# Tuning a minibinder against a deazaflavin-dependent oxidoreductase

An extended stretch of backbone, exposed hydrophobic side chains and scattered positive charges pose a mixed chemical problem: a binder has to satisfy hydrogen bonds, cover nonpolar surface and accommodate charge all at once. This site belongs to a nitroreductase family deazaflavin-dependent oxidoreductase from Actinomycetes, and its partner is a 64-residue minibinder.

Target sequence: MATETVYIPWHRVREHTARMRETGSTEGVEVLGSPVVLLTLRGAKTGRLYYKPVMRVEDNGSYAVVASKRGASEHPTWYFSIKADPEVSLLDGTETKLCVAREVGGAERAAWWERAVKAFPSYAEYQAKTDRRFPILVLESK

Starting binder: QYPGLSEFMTDEEVEVLNEFARRMKAKNIKIEYIEGDEPGIIVDISEDDEEDFRLLFRLYELSR

Backbone model:
């Protein structure tokens, strides 16, 4: 039996994250023409900090992150990171903000969902692929 | 089921990854999905399976 261990990186994700870290800016990084922000999160199991680009959904200085995972049936790992440690650093443009995350429901979630779809229309397509209702977490400056 | 998916992936990358994942599942081969600063996948595959390598190479090219 001859096997090989193969590693395939997500080059664009890695390169975009590295670029934002090197420049200190999210300017010019887009997904389907929509801007992103860069989170700094603490891993729930490892305790180590890591960087996660997410779609930019902003209203009056508050931000929302949508745990869509492109319509997968399970929540993304970063959702559990934020639930375990809700203090999150967020880079938007050249501005870094220290935020506290809270998961939202009801009318507040509905309003943020509408803003999220306006910012990144593909969220509606992703939601149609699954019965899992995407969590939305609101990040507010400390 | 689309583990490891990101908004940064194109539809074509997702299609190729899903096809590869279906092939791995059929062979009972586990894909390790890597998150964090060095995102990607790790998988142990047979050197004899040309189509598995073709799909991985295509995914590598698409991800660039």
């Amino acid at each position: 039996m001859a096997t090989e261990t193969v590693y395939i990186p997500w080059h664009r994700v890695r390169e975009h994250t590295a670029r934002m870290r090197e420049t200190g800016s999210t300017e010019g990084v887009e997904v389907l023409g929509s801007p992103v922000v860069l989170l700094t999160l603490r891993g729930a199991k490892t305790g180590r900090l890591y960087y996660k680009p997410v779609m930019r959904v902003e209203d009056n200085g508050s931000y929302a992150v949508v745990a869509s995972k492109r319509g997968a049936s399970e929540h993304p790992t970063w959702y559990f990171s934020i639930k375990a440690d809700p203090e999150v650093s967020l880079l938007d443009g050249t501005e870094t903000k220290l935020c506290v995350a809270r998961e939202v429901g009801g009318a507040e979630r509905a309003a943020w969902w509408e803003r999220a779809v306006k910012a990144f229309p593909s969220y509606a397509e992703y939601q149609a692929k699954t019965d899992r209702r995407f969590p939305i977490l609101v990040l507010e400056s400390k | 089921q689309y583990p490891g998916l990101s908004e940064f992936m194109t539809d074509e990358e997702v299609e190729v990854l899903n096809e590869f994942a279906r092939r791995m599942k059929a062979k009972n081969i586990k894909i390790e999905y890597i998150e964090g600063d060095e995102p990607g996948i790790i998988v142990d595959i047979s050197e004899d399976d040309e189509e598995d390598f073709r799909l991985l190479f295509r995914l590598y090219e698409l991800s660039r």

Nothing here is measured in a laboratory: every structure and outcome is a computed prediction. Each variant is made from the running best and compared with it, and substitutions are always in the binder.

## Leu17→Asn

Leu17, in the binder's first helix, rests against target Trp10. If the binder is edited by Leu17→Asn, it is predicted to bind less strongly.

The model cannot place this variant reliably. A small polar amide is probably a poor replacement for hydrocarbon beside an indole ring. The starting design remains the running best.

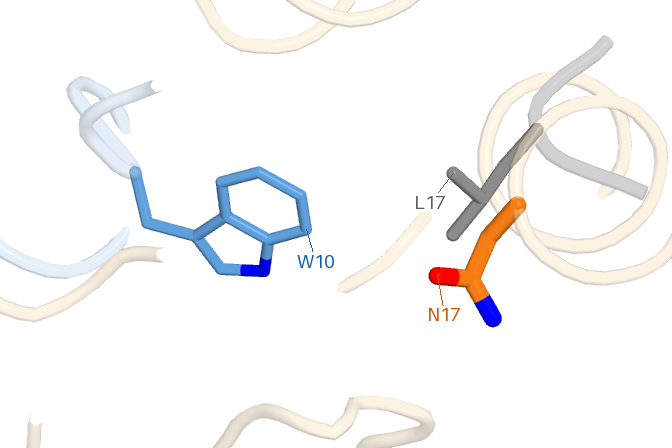
Leu17→Asn beside target Trp10, with the old side chain gray, the new one orange and the target blue. Dashes in these pictures mark polar contacts in a single prediction; the text goes by what most predictions agree on, which may be fewer bonds.

## Gly40→Tyr and Ile45→Leu

Gly40, in the binder's second strand, grazes target residues Tyr7 to Trp10. Binder Ile45, in the following loop, pairs its backbone with target Glu4 and touches target Val6. With both substitutions tried, binding drops, per the model.

No dependable arrangement emerges, and the loss cannot be assigned to either change. Neither is kept.

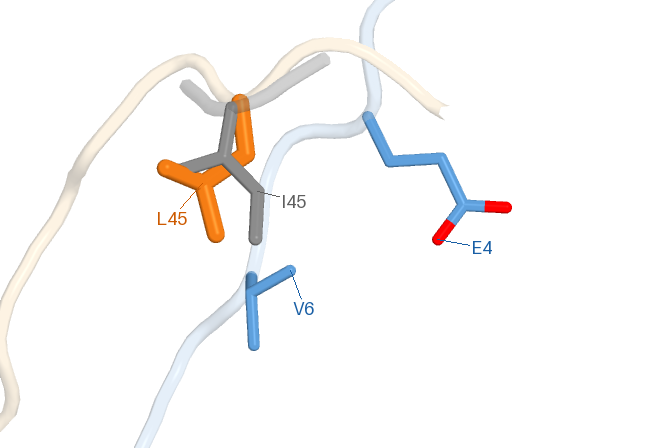
Ile45→Leu near target Glu4 and Val6, with the variant laid onto the earlier pose.

## Leu62→Ala

Leu62, in the binder's second helix, hydrogen-bonds through its backbone to target Arg12. What Leu62→Ala produces in the prediction is essentially unaltered binding.

Alanine makes the same bond, which likely explains the tolerance, since a backbone contact can survive a trimmed side chain. The running best keeps leucine.

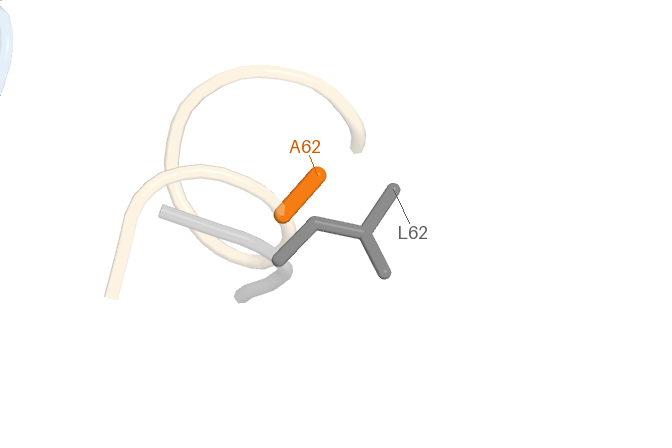
Leu62→Ala, with no target residue near enough to draw.

## Gly40→Tyr and Asp48→His

Binder Gly40 only skims target Tyr7 to Trp10, while Asp48, in a binder loop, has no lasting target contact. Due to this pair of substitutions, the modelled interaction is undermined.

The binder's placement becomes uncertain, so contacts cannot show which change is responsible. The pair is discarded.

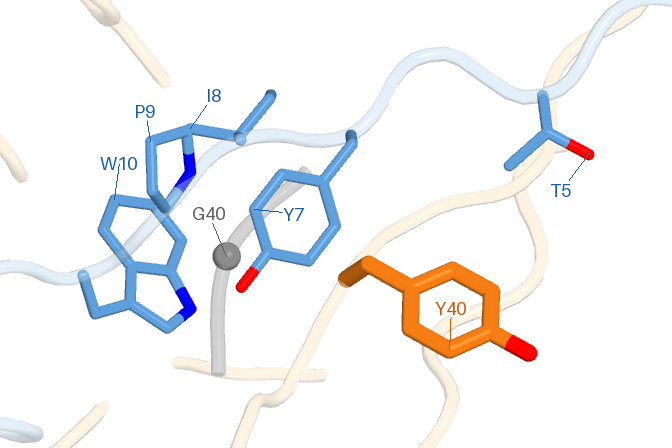
Gly40→Tyr among target Thr5, Tyr7, Ile8, Pro9 and Trp10.

## Leu17→Val

Valine shortens the first-helix side chain that leans on target Trp10. Under the Leu17→Val variant, interaction with the target is expected to be about the same.

Valine still touches that ring. Binder Gly4 gains a backbone hydrogen bond to it, while binder Ser63 loses its bonds to target Pro9 and Arg12. Alongside the asparagine result, this suggests that nonpolar character matters more here than exact size. Leucine stays.

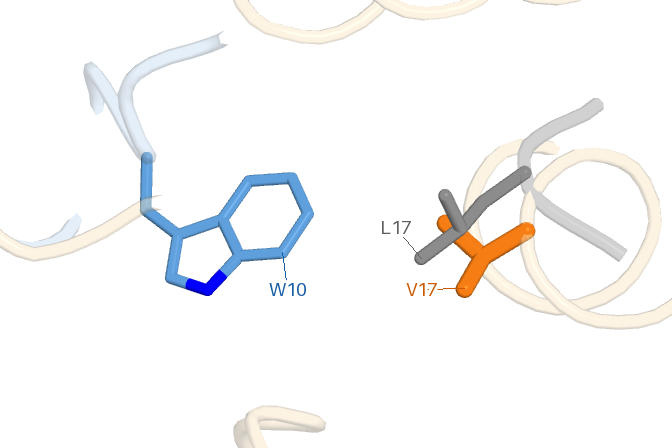
Leu17→Val beside target Trp10.

## Met9→Phe

Met9, in the binder's opening loop, makes a backbone hydrogen bond to target Arg70. Modelling suggests that, upon Met9→Phe, the binder retains its affinity.

Phenylalanine preserves the bond and adds packing against target Trp10, Val13 and Arg70. Extra contact evidently need not improve a prediction, and the substitution is not adopted.

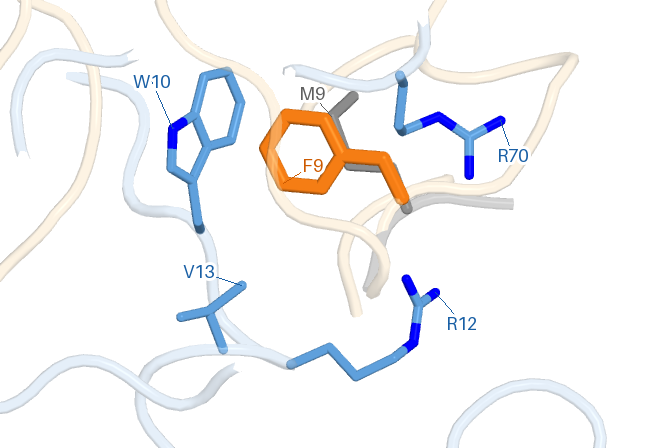
Met9→Phe with target Trp10, Arg12, Val13 and Arg70.

## Pro3→Tyr

Pro3, also in the opening loop, brushes target Lys69. If the binder is edited by Pro3→Tyr, it is predicted to bind more strongly.

The tyrosine itself finds no steady partner, but binder Tyr2, Leu5 and Phe8 gain packing against target Lys129, Trp10 and Val29, respectively. Binder Leu17 leaves target Trp10, and binder Asp37 and Glu38 lose hydrogen bonds. Removing proline's constraint may let the loop settle more closely. This variant becomes the running best.

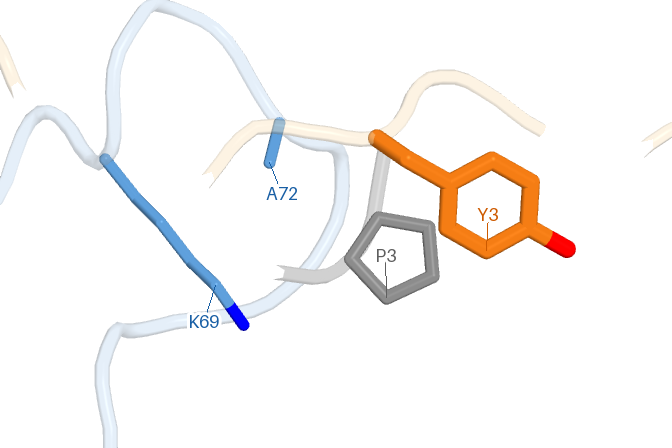
Pro3→Tyr near target Lys69 and Ala72.

## Tyr2→Trp and Glu13→Gly

Binder Tyr2 lies against target Gly71 and Lys129, hydrogen-bonding to the latter. Glu13, in the first helix, has a hydrogen bond to target Trp10 and a salt bridge to target Arg12. With both replaced, computed binding drops sharply.

No convincing complex forms. Glycine removes the carboxylate and may loosen the helix, while tryptophan may fit poorly in tyrosine's place. Both are rejected.

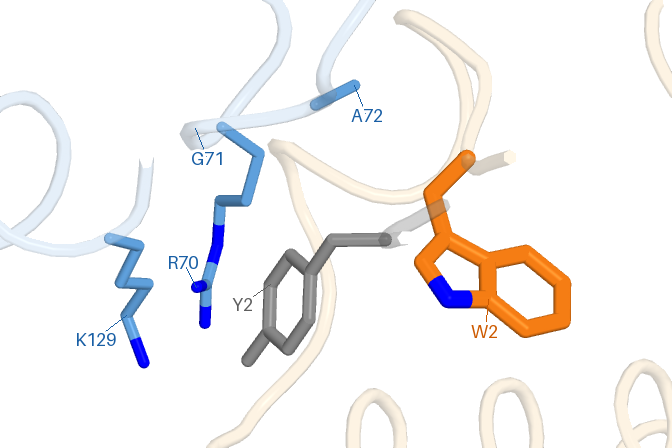
Tyr2→Trp overlaid on the earlier pose, with target Arg70, Gly71, Ala72 and Lys129.

## Glu13→Gln and Leu62→Asp

Binder Glu13 engages target Trp10 and Arg12, and binder Leu62 now only just reaches that arginine. What these substitutions produce is far weaker predicted binding.

The model finds no trustworthy placement. Glutamine cannot form the salt bridge, and both variants lacking this glutamate fare badly, hinting that its charge matters. Each carries a second substitution, however, so the case is unproven. Neither change is kept.

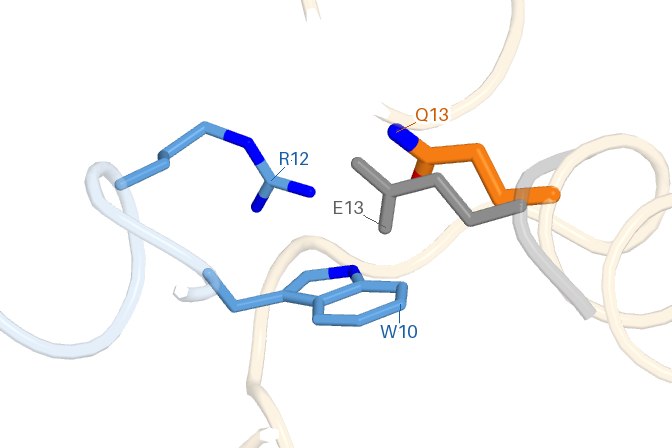
Glu13→Gln overlaid on the earlier pose, with target Trp10 and Arg12.

## Ile45→Leu

Binder Ile45 pairs with the backbone of target Glu4 and contacts target Val6. Following Ile45→Leu alone, the modelled interaction is largely undisturbed.

The backbone bond survives while the side-chain contact disappears, so that packing appears dispensable in this background. The running best is unchanged.

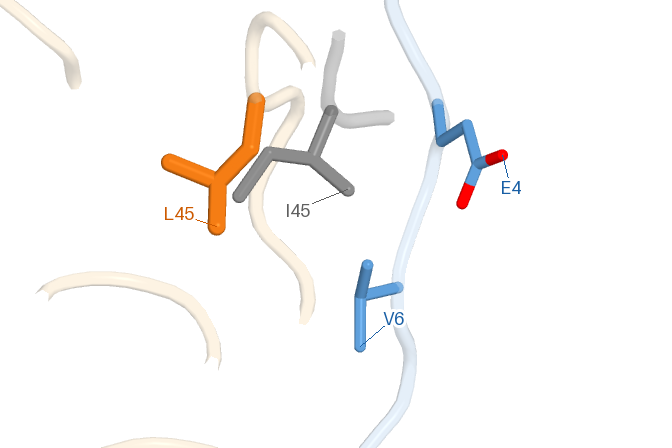
Ile45→Leu beside target Glu4 and Val6.

## Ile34→Asn

Ile34 sits in the binder's first strand, without a persistent target contact. Under the Ile34→Asn variant, interaction with the target is predicted to be favoured.

Asparagine makes no steady contact either. Nearby, binder Asp37 gains packing against target Tyr50 and regains its bond to the backbone of target Tyr51, and binder Glu38 recovers its backbone bond to target Tyr7. Binder Ser63 loses a bond to target His11. The benefit seems indirect, perhaps through a reshaped turn between the strands. Asn34 joins Tyr3 in the running best.

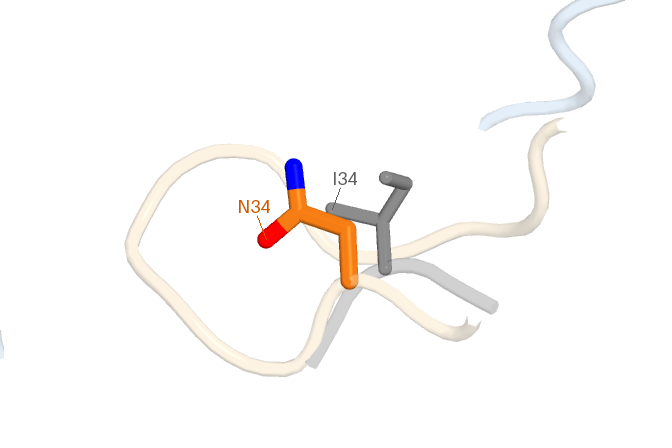
Ile34→Asn, with no target residue within drawing distance.

## Ile45→Leu alongside Asn34

In the new running best, Ile45 still meets target Glu4 and Val6. Modelling suggests that, upon Ile45→Leu, this binder loses affinity.

Leucine again keeps only the backbone bond, but now other contacts go too: binder Glu38's salt bridge to target Arg14, binder Glu47's bond to target Ala2, and binder Phe53's packing against target Val6. Binder Ser63 regains its bond to target His11. The cost of moving a methyl branch apparently depends on the surrounding sequence. Isoleucine stays.

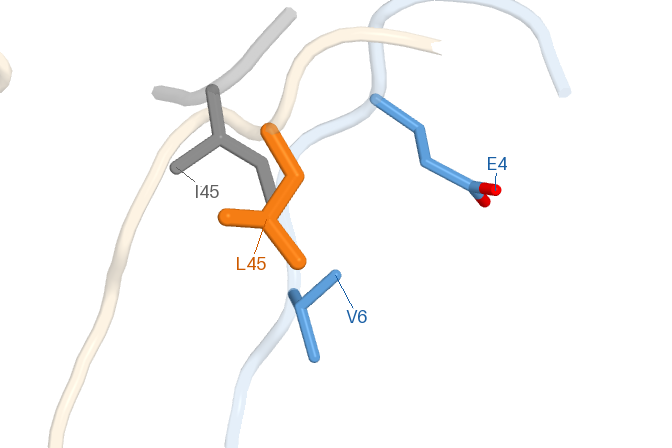
Ile45→Leu with target Glu4 and Val6.

## Leu56→Thr and Arg64→Lys

Leu56, in the second helix, covers target Val6 and Ile8, and the binder's terminal Arg64 lies against target His11. If both are substituted, the binder is expected to bind far less strongly.

Its position is left unresolved. Threonine is smaller, more polar and less suited to helices, making it a plausible cause, though lysine's share is unknown. The pair is dropped.

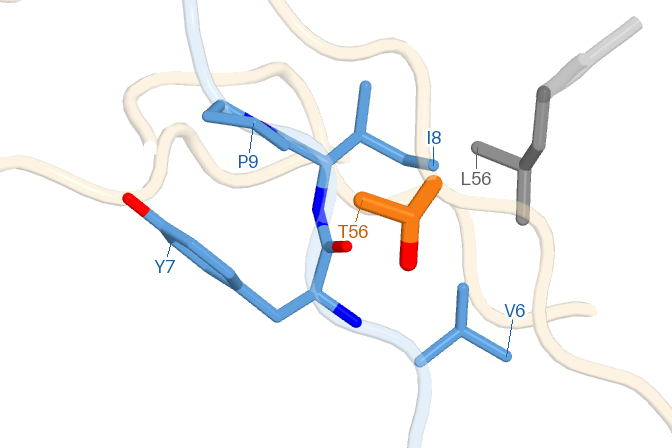
Leu56→Thr overlaid on the earlier pose, with target Val6, Tyr7, Ile8 and Pro9.

## Gly40→Tyr and Ile45→Leu alongside Tyr3 and Asn34

Binder Gly40 still grazes target Tyr7 to Trp10, and binder Ile45 holds target Glu4 and Val6. With the pair tried in this background, binding drops steeply, per the model.

There is no reliable structure to inspect. Leucine alone is already unfavourable here, and the tyrosine may compound that in this combination. Neither is retained.

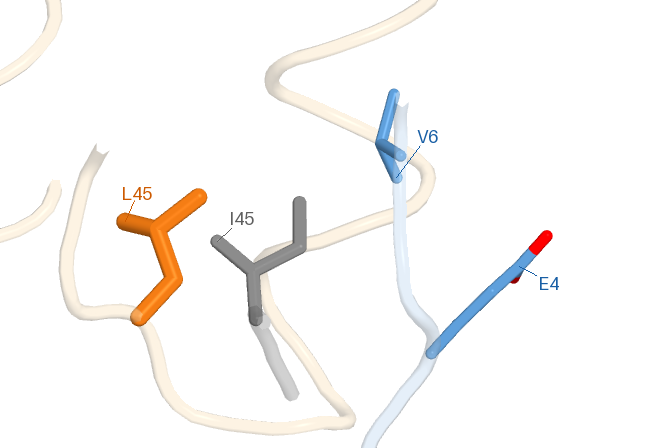
Ile45→Leu beside target Glu4 and Val6, with the variant superposed on the earlier pose.

## Gly40→Tyr and Glu50→Asp

Binder Gly40 has only glancing contact with target Tyr7 to Trp10, and Glu50, in the second helix, has no steady target partner. Due to these substitutions, the predicted interaction is greatly reinforced.

The new tyrosine packs against target Thr5 and Tyr7, while the aspartate stays out of contact. The binder strand now pairs two residues further toward the target's N-terminus. Binder Phe8, Met9 and Phe20 gain packing against target Arg12, Arg70 and Ile8, respectively, and binder Glu35 gives up target Lys69 and Thr77.

Since Tyr40 fares poorly in its other combinations, it cannot take the credit alone. Its ring may help only when the rest of the sequence permits the shifted pairing. Both substitutions enter the running best.

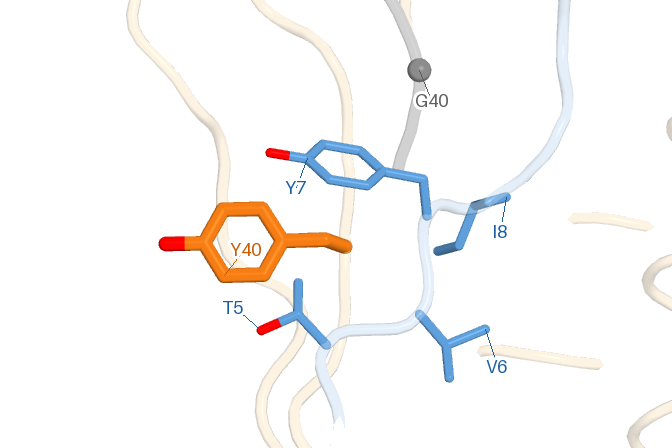
Gly40→Tyr with target Thr5, Val6, Tyr7 and Ile8, the old binder laid onto the new pose.

## Val14→Ala and Phe20→Met

In the binder's first helix, Val14 touches target Arg70 and Phe20 touches target Ile8. Under this double variant, the computed interaction is strongly disfavoured.

The model settles on no clear arrangement. Both substitutions reduce nonpolar bulk, which could weaken the interface or the binder's own core. Neither is carried forward.

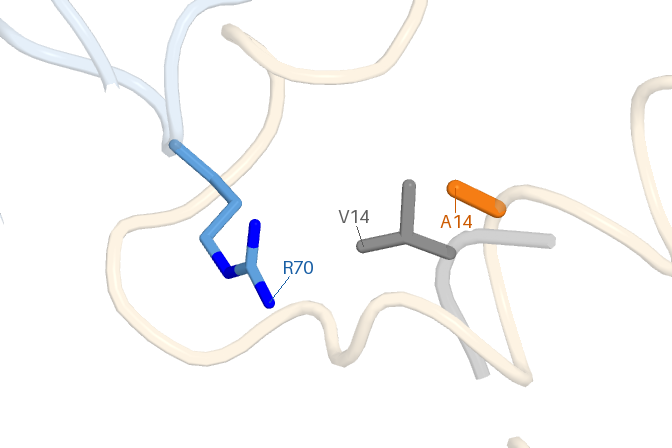
Val14→Ala overlaid on the earlier pose, beside target Arg70.

## Gly36→Ser and Glu38→Lys

Gly36, between the binder's strands, bonds through its backbone to target Lys52. Binder Glu38 rests on target Tyr7 and forms a salt bridge with target Arg14. Modelling suggests that, upon these substitutions, the binder loses much of its affinity.

Its placement is again uncertain. Lysine would put positive charge beside an arginine, and serine may restrict the turn, but their effects cannot be separated. The running best stands.

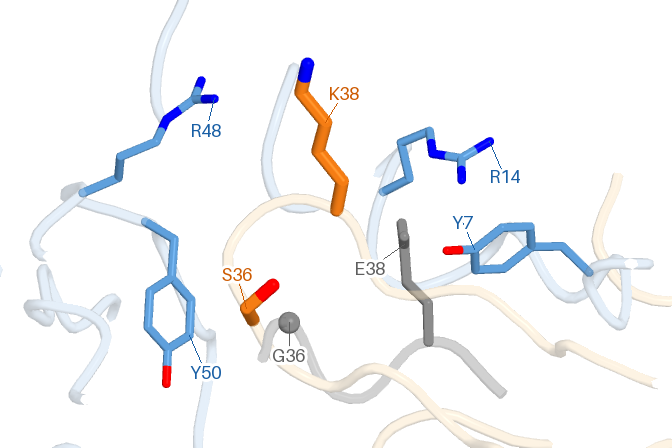
Glu38→Lys and Gly36→Ser overlaid on the earlier pose, with target Tyr7, Arg14, Arg48 and Tyr50.

## What the target asks of a binder

The best design overall carries Pro3→Tyr, Ile34→Asn, Gly40→Tyr and Glu50→Asp. It is predicted to bind far better than the start, with a confidently modelled interface.

Final binder: QYYGLSEFMTDEEVEVLNEFARRMKAKNIKIEYNEGDEPYIIVDISEDDDEDFRLLFRLYELSR

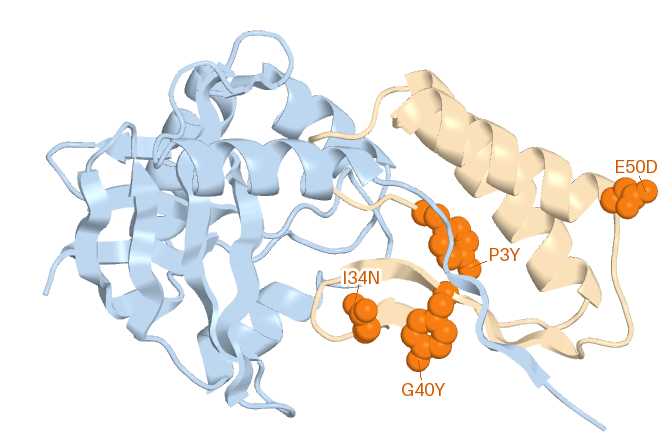
The final complex, with the target pale blue, the binder pale orange and side chains that differ from the start as orange spheres.

The predictions favour a strand that pairs with the target's N-terminal segment: binder Pro39, Ile41, Val43 and Ile45 bond to the backbone of target Ile8, Val6, Glu4 and Ala2. Nonpolar side chains surround this pairing, with binder Leu17, Phe20, Ile31 and Leu56 covering target Ile8, and binder Leu5, Phe8, Met9 and Leu59 gathering around target Trp10.

Acidic side chains suit the target's positive charges. Binder Asp11, Glu13, Asp37 and Glu38 meet target Arg70, Arg12, Lys52 and Arg14, respectively. Binder Tyr3 and Asn34 appear to help indirectly, and Tyr40 is favoured only in the variant that also has Asp50.

The predictions argue against a small polar residue at binder position 17, and against leucine at 45 once Asn34 is present. Less certainly, because the evidence comes from paired substitutions, they discourage shrinking the nonpolar residues at 14, 20 and 56, or removing the negative charge at 13 or 38.